The starting design is a nanobody modelled against an antibiotic biosynthesis monooxygenase family protein from Streptomyces. Its structures and binding outcomes all come from computed models of the pair, with nothing measured.

Target sequence: MPMDSQPVNAPDSSVTFINIFEIAAEHVDAFVTQWEQRAALLSTKPGFLDSQLHRARSSQSRFQLVNVSHWESQEAWEAATADTEFQERTRAAREAPQTPITSSPGLYDVAAEFSA

Starting nanobody: EVQLQASGGGFVQPGGSLRLSCAASGSISSLLGVGWFRQAPGKEREFVSAISLLSGSRSYYADSVKGRFTISRDNSKNTVYLQMNSLRAEDTATYYCAPAVLSPTYSADDYWGQGTQVTVSS

Predicted structure:
Amino acid sequence: MPMDSQPVNAPDSSVTFINIFEIAAEHVDAFVTQWEQRAALLSTKPGFLDSQLHRARSSQSRFQLVNVSHWESQEAWEAATADTEFQERTRAAREAPQTPITSSPGLYDVAAEFSA
Amino acid sequence: EVQLQASGGGFVQPGGSLRLSCAASGSISSLLGVGWFRQAPGKEREFVSAISLLSGSRSYYADSVKGRFTISRDNSKNTVYLQMNSLRAEDTATYYCAPAVLSPTYSADDYWGQGTQVTVSS
């Protein structure tokens, strides 16, 4: 058992952000590079904990990329994503998408947890 | 898929007020948030305001509009509003509403829609 762990699902505190991407496998490398630049900005914002971008092992997967990130609170995540500088950096992806991509973002709590 | 349609633009004198509406084609609660953006002629589109549609809902504003604009929602009407007070000439722009948490779409035209024109002039 962890000696100093926080409650896994503390009410009204930490949240998990998950974004699931449908993108052609041939475009994944370019997306990862672009994503790293945006993640660097988000990593400087209050309440950011960590973020991982997971890449599918199979090129046949419908979902080629999954981002999982953790924040101290919903408010911290909202404020960071509403930040003017962050919004300006994502504008190019909104204005002229050259690669078709669909994302499915969501905010989650831990509903159940098991460990070895 | 929820589509968003901005409306309510018009002509107003400096210091005046205007309320914009962002109506959703489906349940607006399926989105994490709705944002307002604007574009003046010859300028890039810029962020104005956003509202979280999650529990504990919060509103966010660009520095240039804080204290003058208020974003709100009415789930019964499936609509987000932008109340614009103390309008200035520099607020003149086409206003768009779109999902606030980023997601590239299939095309820019599908994501932004037509927008609604706000013109502030003496």

Numbering runs sequentially along each chain, with no antibody scheme. The binder's CDR2 and nearby framework lie along the target helix bearing Q74, E75 and E78. Its CDR1 and CDR3 cover the target's W77 and the strand around P105, while other framework residues reach R91, R94 and E95. Each candidate makes one swap in the current lead, initially this design.

## Candidate 1

What does S55→G do in the binder's CDR2?

Prediction: Binding is essentially unchanged, so serine stays. Both residues hydrogen-bond to the target's Q74 through the backbone, which likely makes the side chain dispensable.

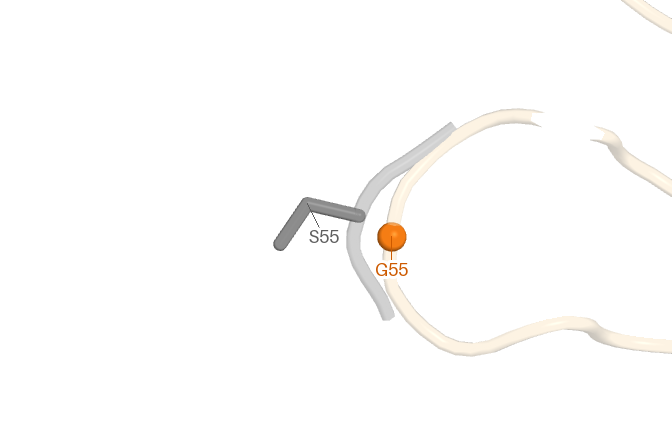
S55→G, with no target residue near enough to draw; close-ups show old side chains in gray, new ones in orange and target residues in blue. Each close-up shows one of several predicted models, with close polar atoms joined by dashes; the text counts only contacts that most of the models share.

## Candidate 2

How does S103→F in CDR3 fare?

Prediction: It is level with the current lead and is not kept. The binder gives up a hydrogen bond to the target's own S103, and the new ring settles against target W35 and L42. The polar loss and nonpolar gain may cancel.

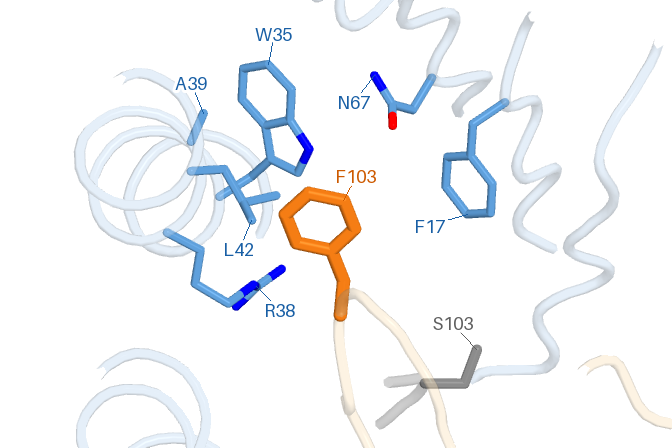
S103→F with target residues including W35 and L42.

## Candidate 3

What follows from L32→S in CDR1?

Prediction: The candidate is expected to bind far more weakly and is dropped. Leucine nestles against the target's W77, P105 and G106, whereas the serine variant has no reliable modelled placement. A small polar group probably leaves this nonpolar patch unfilled.

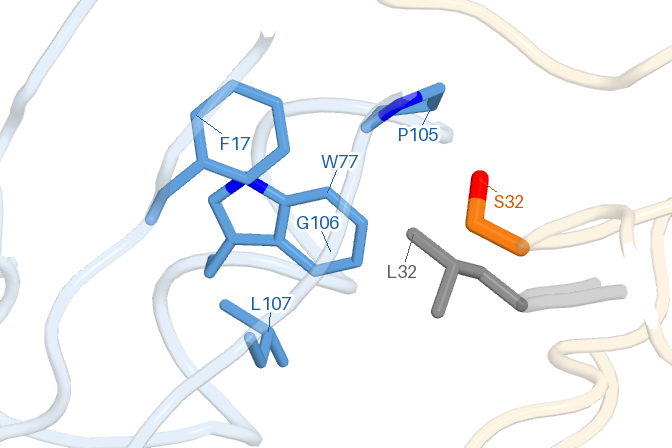
L32→S with target F17, W77, P105, G106 and L107.

## Candidate 4

What about L32→E?

Prediction: This is a much poorer predicted binder, also discarded. How it would sit is uncertain, but replacing leucine with a charged group beside the target's W77 and P105 plausibly costs hydrating water and offers no compensating partner.

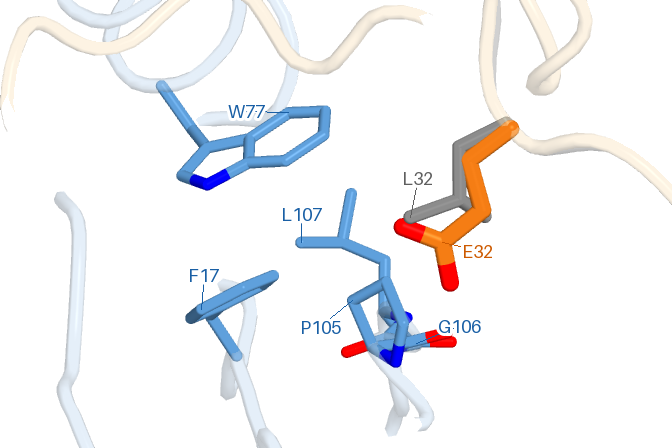
L32→E with target W77, P105 and their neighbors.

## Candidate 5

And L32→Q?

Prediction: The swap is expected to hurt badly, so leucine stays. Again no dependable arrangement emerges. Glutamine is neutral, which suggests that charge alone does not explain the glutamate result and that the patch at target W77 disfavors polar groups.

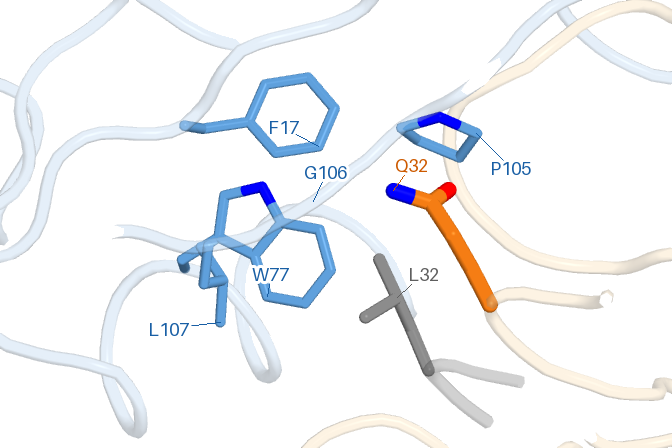
L32→Q with target F17, W77 and P105.

## Candidate 6

What is the effect of S57→G in CDR2?

Prediction: It is expected to help, and this candidate becomes the current lead. Serine has no consistent contact, while glycine grazes the target's Q74 and E78. The binder's R58 also gains a backbone hydrogen bond to target E78, so glycine's flexibility may let the loop settle against the helix. Binder E44 no longer sits near the like-charged target E88, though that also happens with S55→G, to no benefit.

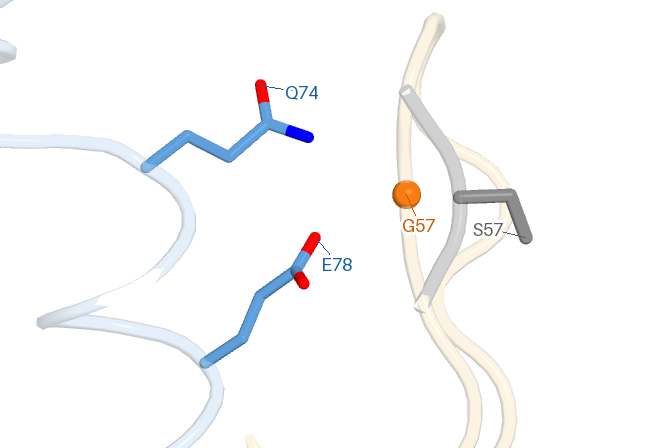
S57→G with target Q74 and E78.

## Candidate 7

With G57 in place, what does S107→T do in CDR3?

Prediction: There is no appreciable change, and serine is retained. Neither residue makes lasting contact with the target, so the extra methyl group seems to have nothing to meet.

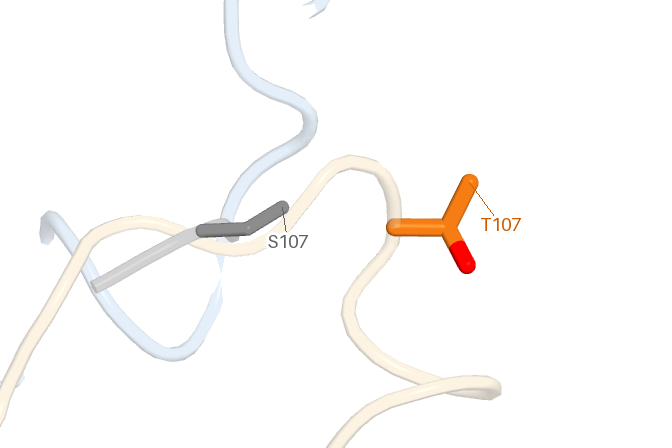
S107→T, with no target residue close enough to draw.

## Candidate 8

How does S52→K in CDR2 turn out?

Prediction: It is predicted to bind much more weakly and is set aside. Serine sits against the target's E78 and hydrogen-bonds to it, while the lysine variant cannot be placed with confidence. Despite its complementary charge, lysine is probably too long for this spot.

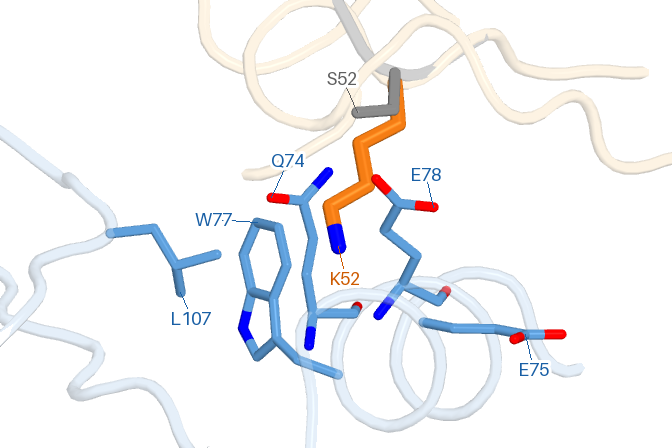
S52→K with target Q74, E75, W77 and E78.

## Candidate 9

What comes of Y106→L in CDR3?

Prediction: The two designs are about even, so tyrosine stays. It only brushes the target's R94 and I101, and leucine brushes I101 alone, suggesting that little depends on the ring. A new backbone hydrogen bond between binder R45 and target R91 brings no evident gain.

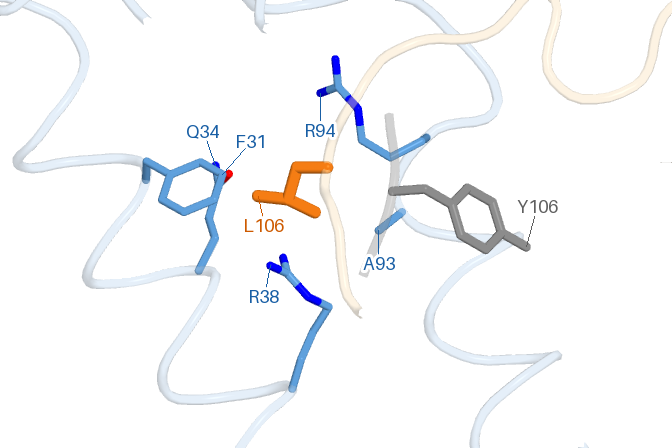
Y106→L with target R38, A93 and R94.

## Candidate 10

Back in CDR1, what does L32→F do?

Prediction: It gives a far poorer predicted binder and is not adopted. Phenylalanine still meets the target's P105 and G106 but loses leucine's contact with W77. New contacts from binder R45 to target R91 and binder Y106 to target A93 do not compensate. Together with the polar swaps, this suggests that the site needs leucine's shape as well as its nonpolar character.

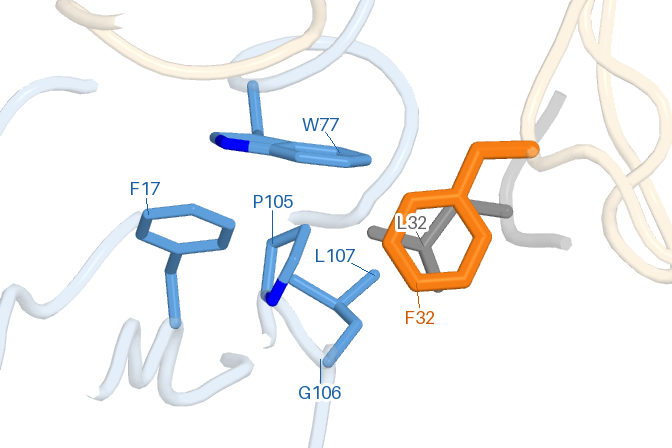
L32→F with target W77, P105 and G106.

## Candidate 11

What happens with A108→G in CDR3?

Prediction: Binding holds steady, and alanine is kept. Both residues skim the target's R94 and A96, and glycine also skims E95, so the methyl group appears to matter little. Binder V101 picks up contact with target F17 without shifting the outcome.

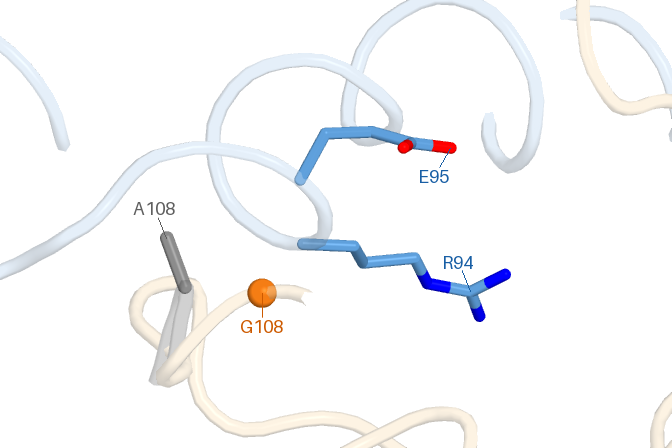
A108→G with target R94 and E95.

## Candidate 12

How does G56→N in CDR2 compare?

Prediction: It makes no real difference, so glycine remains. Either residue has only glancing contact with the target's Q74, and asparagine's amide finds no steady hydrogen-bond partner on the target.

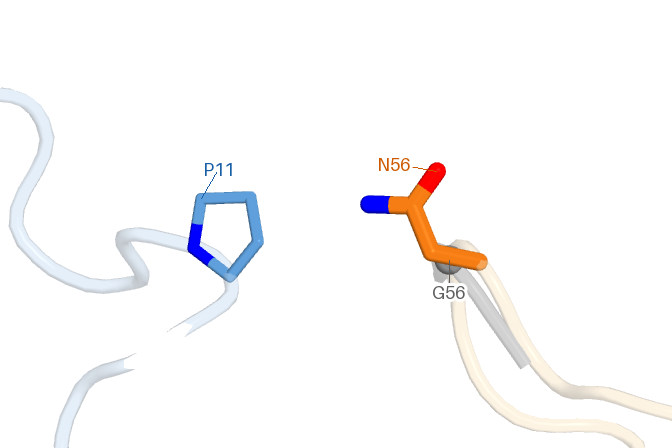
G56→N with target P11.

## Candidate 13

What does P104→G do in CDR3?

Prediction: The candidate is predicted to bind more tightly and takes over as the current lead. Proline merely grazes the target's R38, whereas glycine forms a backbone-to-backbone hydrogen bond with target S103. Other hydrogen bonds appear too: binder L102 to target S103 through the backbone, binder T105 to target T102, and binder W112 to target E95. Proline is rigid and lacks a backbone NH, so replacing it plausibly lets the loop pair with the target's strand.

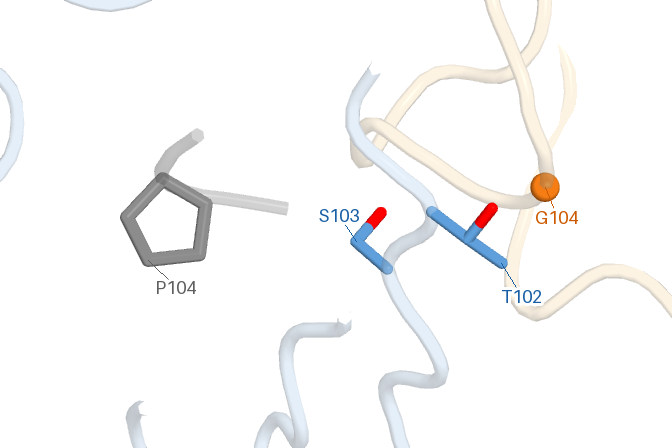
P104→G with target T102 and S103.

## Candidate 14

With G57 and G104 in place, how does T105→K in CDR3 fare?

Prediction: It roughly matches the current lead and is not carried forward. Threonine's hydrogen bond to the target's T102 gives way to light contact with target P100, I101 and T102. Binder P99 gains a backbone hydrogen bond to target R94, which may offset the loss.

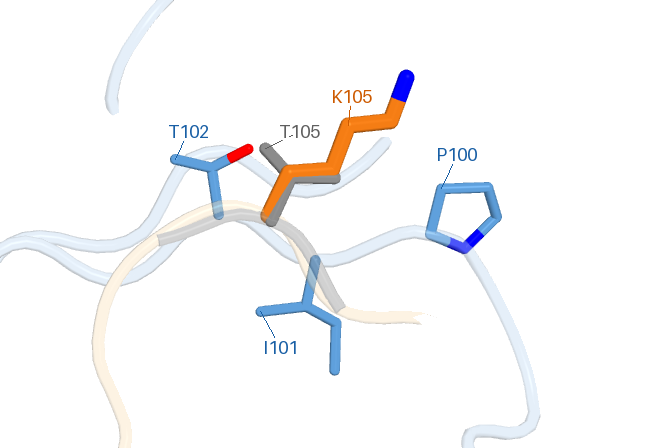
T105→K with target P100, I101 and T102.

## Candidate 15

What is the result of G33→M in CDR1?

Prediction: This is a better predicted binder and becomes the current lead. Glycine has no lasting contact, but methionine lies against the target's W77, E78 and T81. Its flexible nonpolar chain likely fills vacant space next to the binder's L32. Elsewhere, binder E44 forms a salt bridge with target R91 and binder A100 a backbone hydrogen bond with target R94, while binder F37 loses contact with R91.

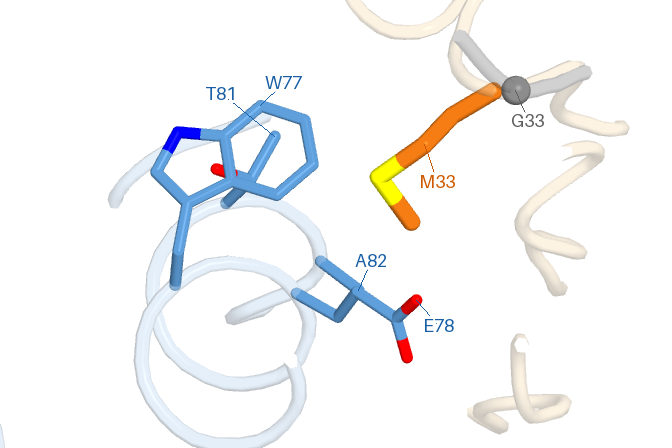
G33→M with target W77, E78, T81 and A82.

## Candidate 16

What does S107→T do now that the binder also carries G104 and M33?

Prediction: The effect is again negligible, and serine stays. Neither side chain engages the target consistently. An added contact between binder L102 and target T90 yields no clear advantage.

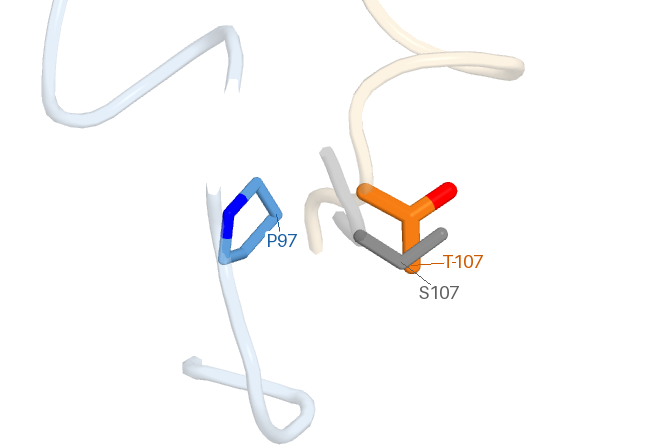
S107→T with target P97.

## What the target wants

The best design carries G33→M + S57→G + P104→G and is predicted to bind far more tightly than the start, with a confidently modelled interface.

Final nanobody: EVQLQASGGGFVQPGGSLRLSCAASGSISSLLMVGWFRQAPGKEREFVSAISLLSGGRSYYADSVKGRFTISRDNSKNTVYLQMNSLRAEDTATYYCAPAVLSGTYSADDYWGQGTQVTVSS

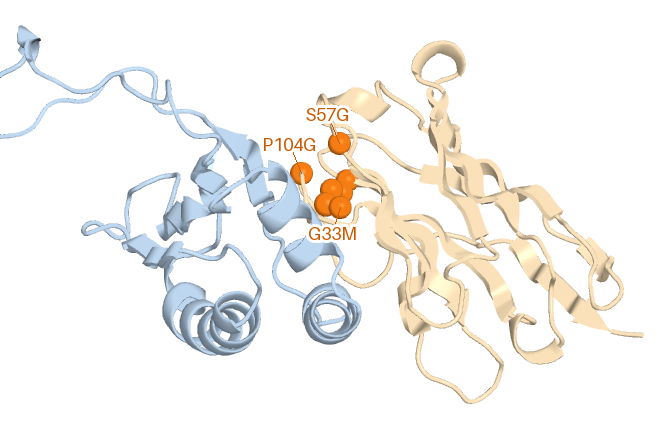
The final complex, with the target in pale blue, the binder in pale orange and side chains that differ from the start as orange spheres.

The predictions favor well-fitted nonpolar side chains around the target's W77: leucine at binder position 32 and methionine at 33, with V101 alongside. Around the target's E78, they favor a small hydrogen-bonding serine at binder position 52 and glycine at 57. Along the target's strand at T102 and S103, they favor glycine at binder position 104, apparently because it allows backbone pairing.

Other binder residues support the modelled interface but are untested by swaps. Y60 hydrogen-bonds to target E78, and R58, E44 and R45 form salt bridges with target E75, R91 and E95, respectively. F47 and L54 add nonpolar contact, while Y111 and W112 lie against target R94.

Binder positions 55, 56, 103 and 105 to 108 tolerate the swaps tried but gain nothing from them. The predictions argue against polar residues or phenylalanine at 32 and against lysine at 52, where a suitable charge seems unable to make up for a poor fit.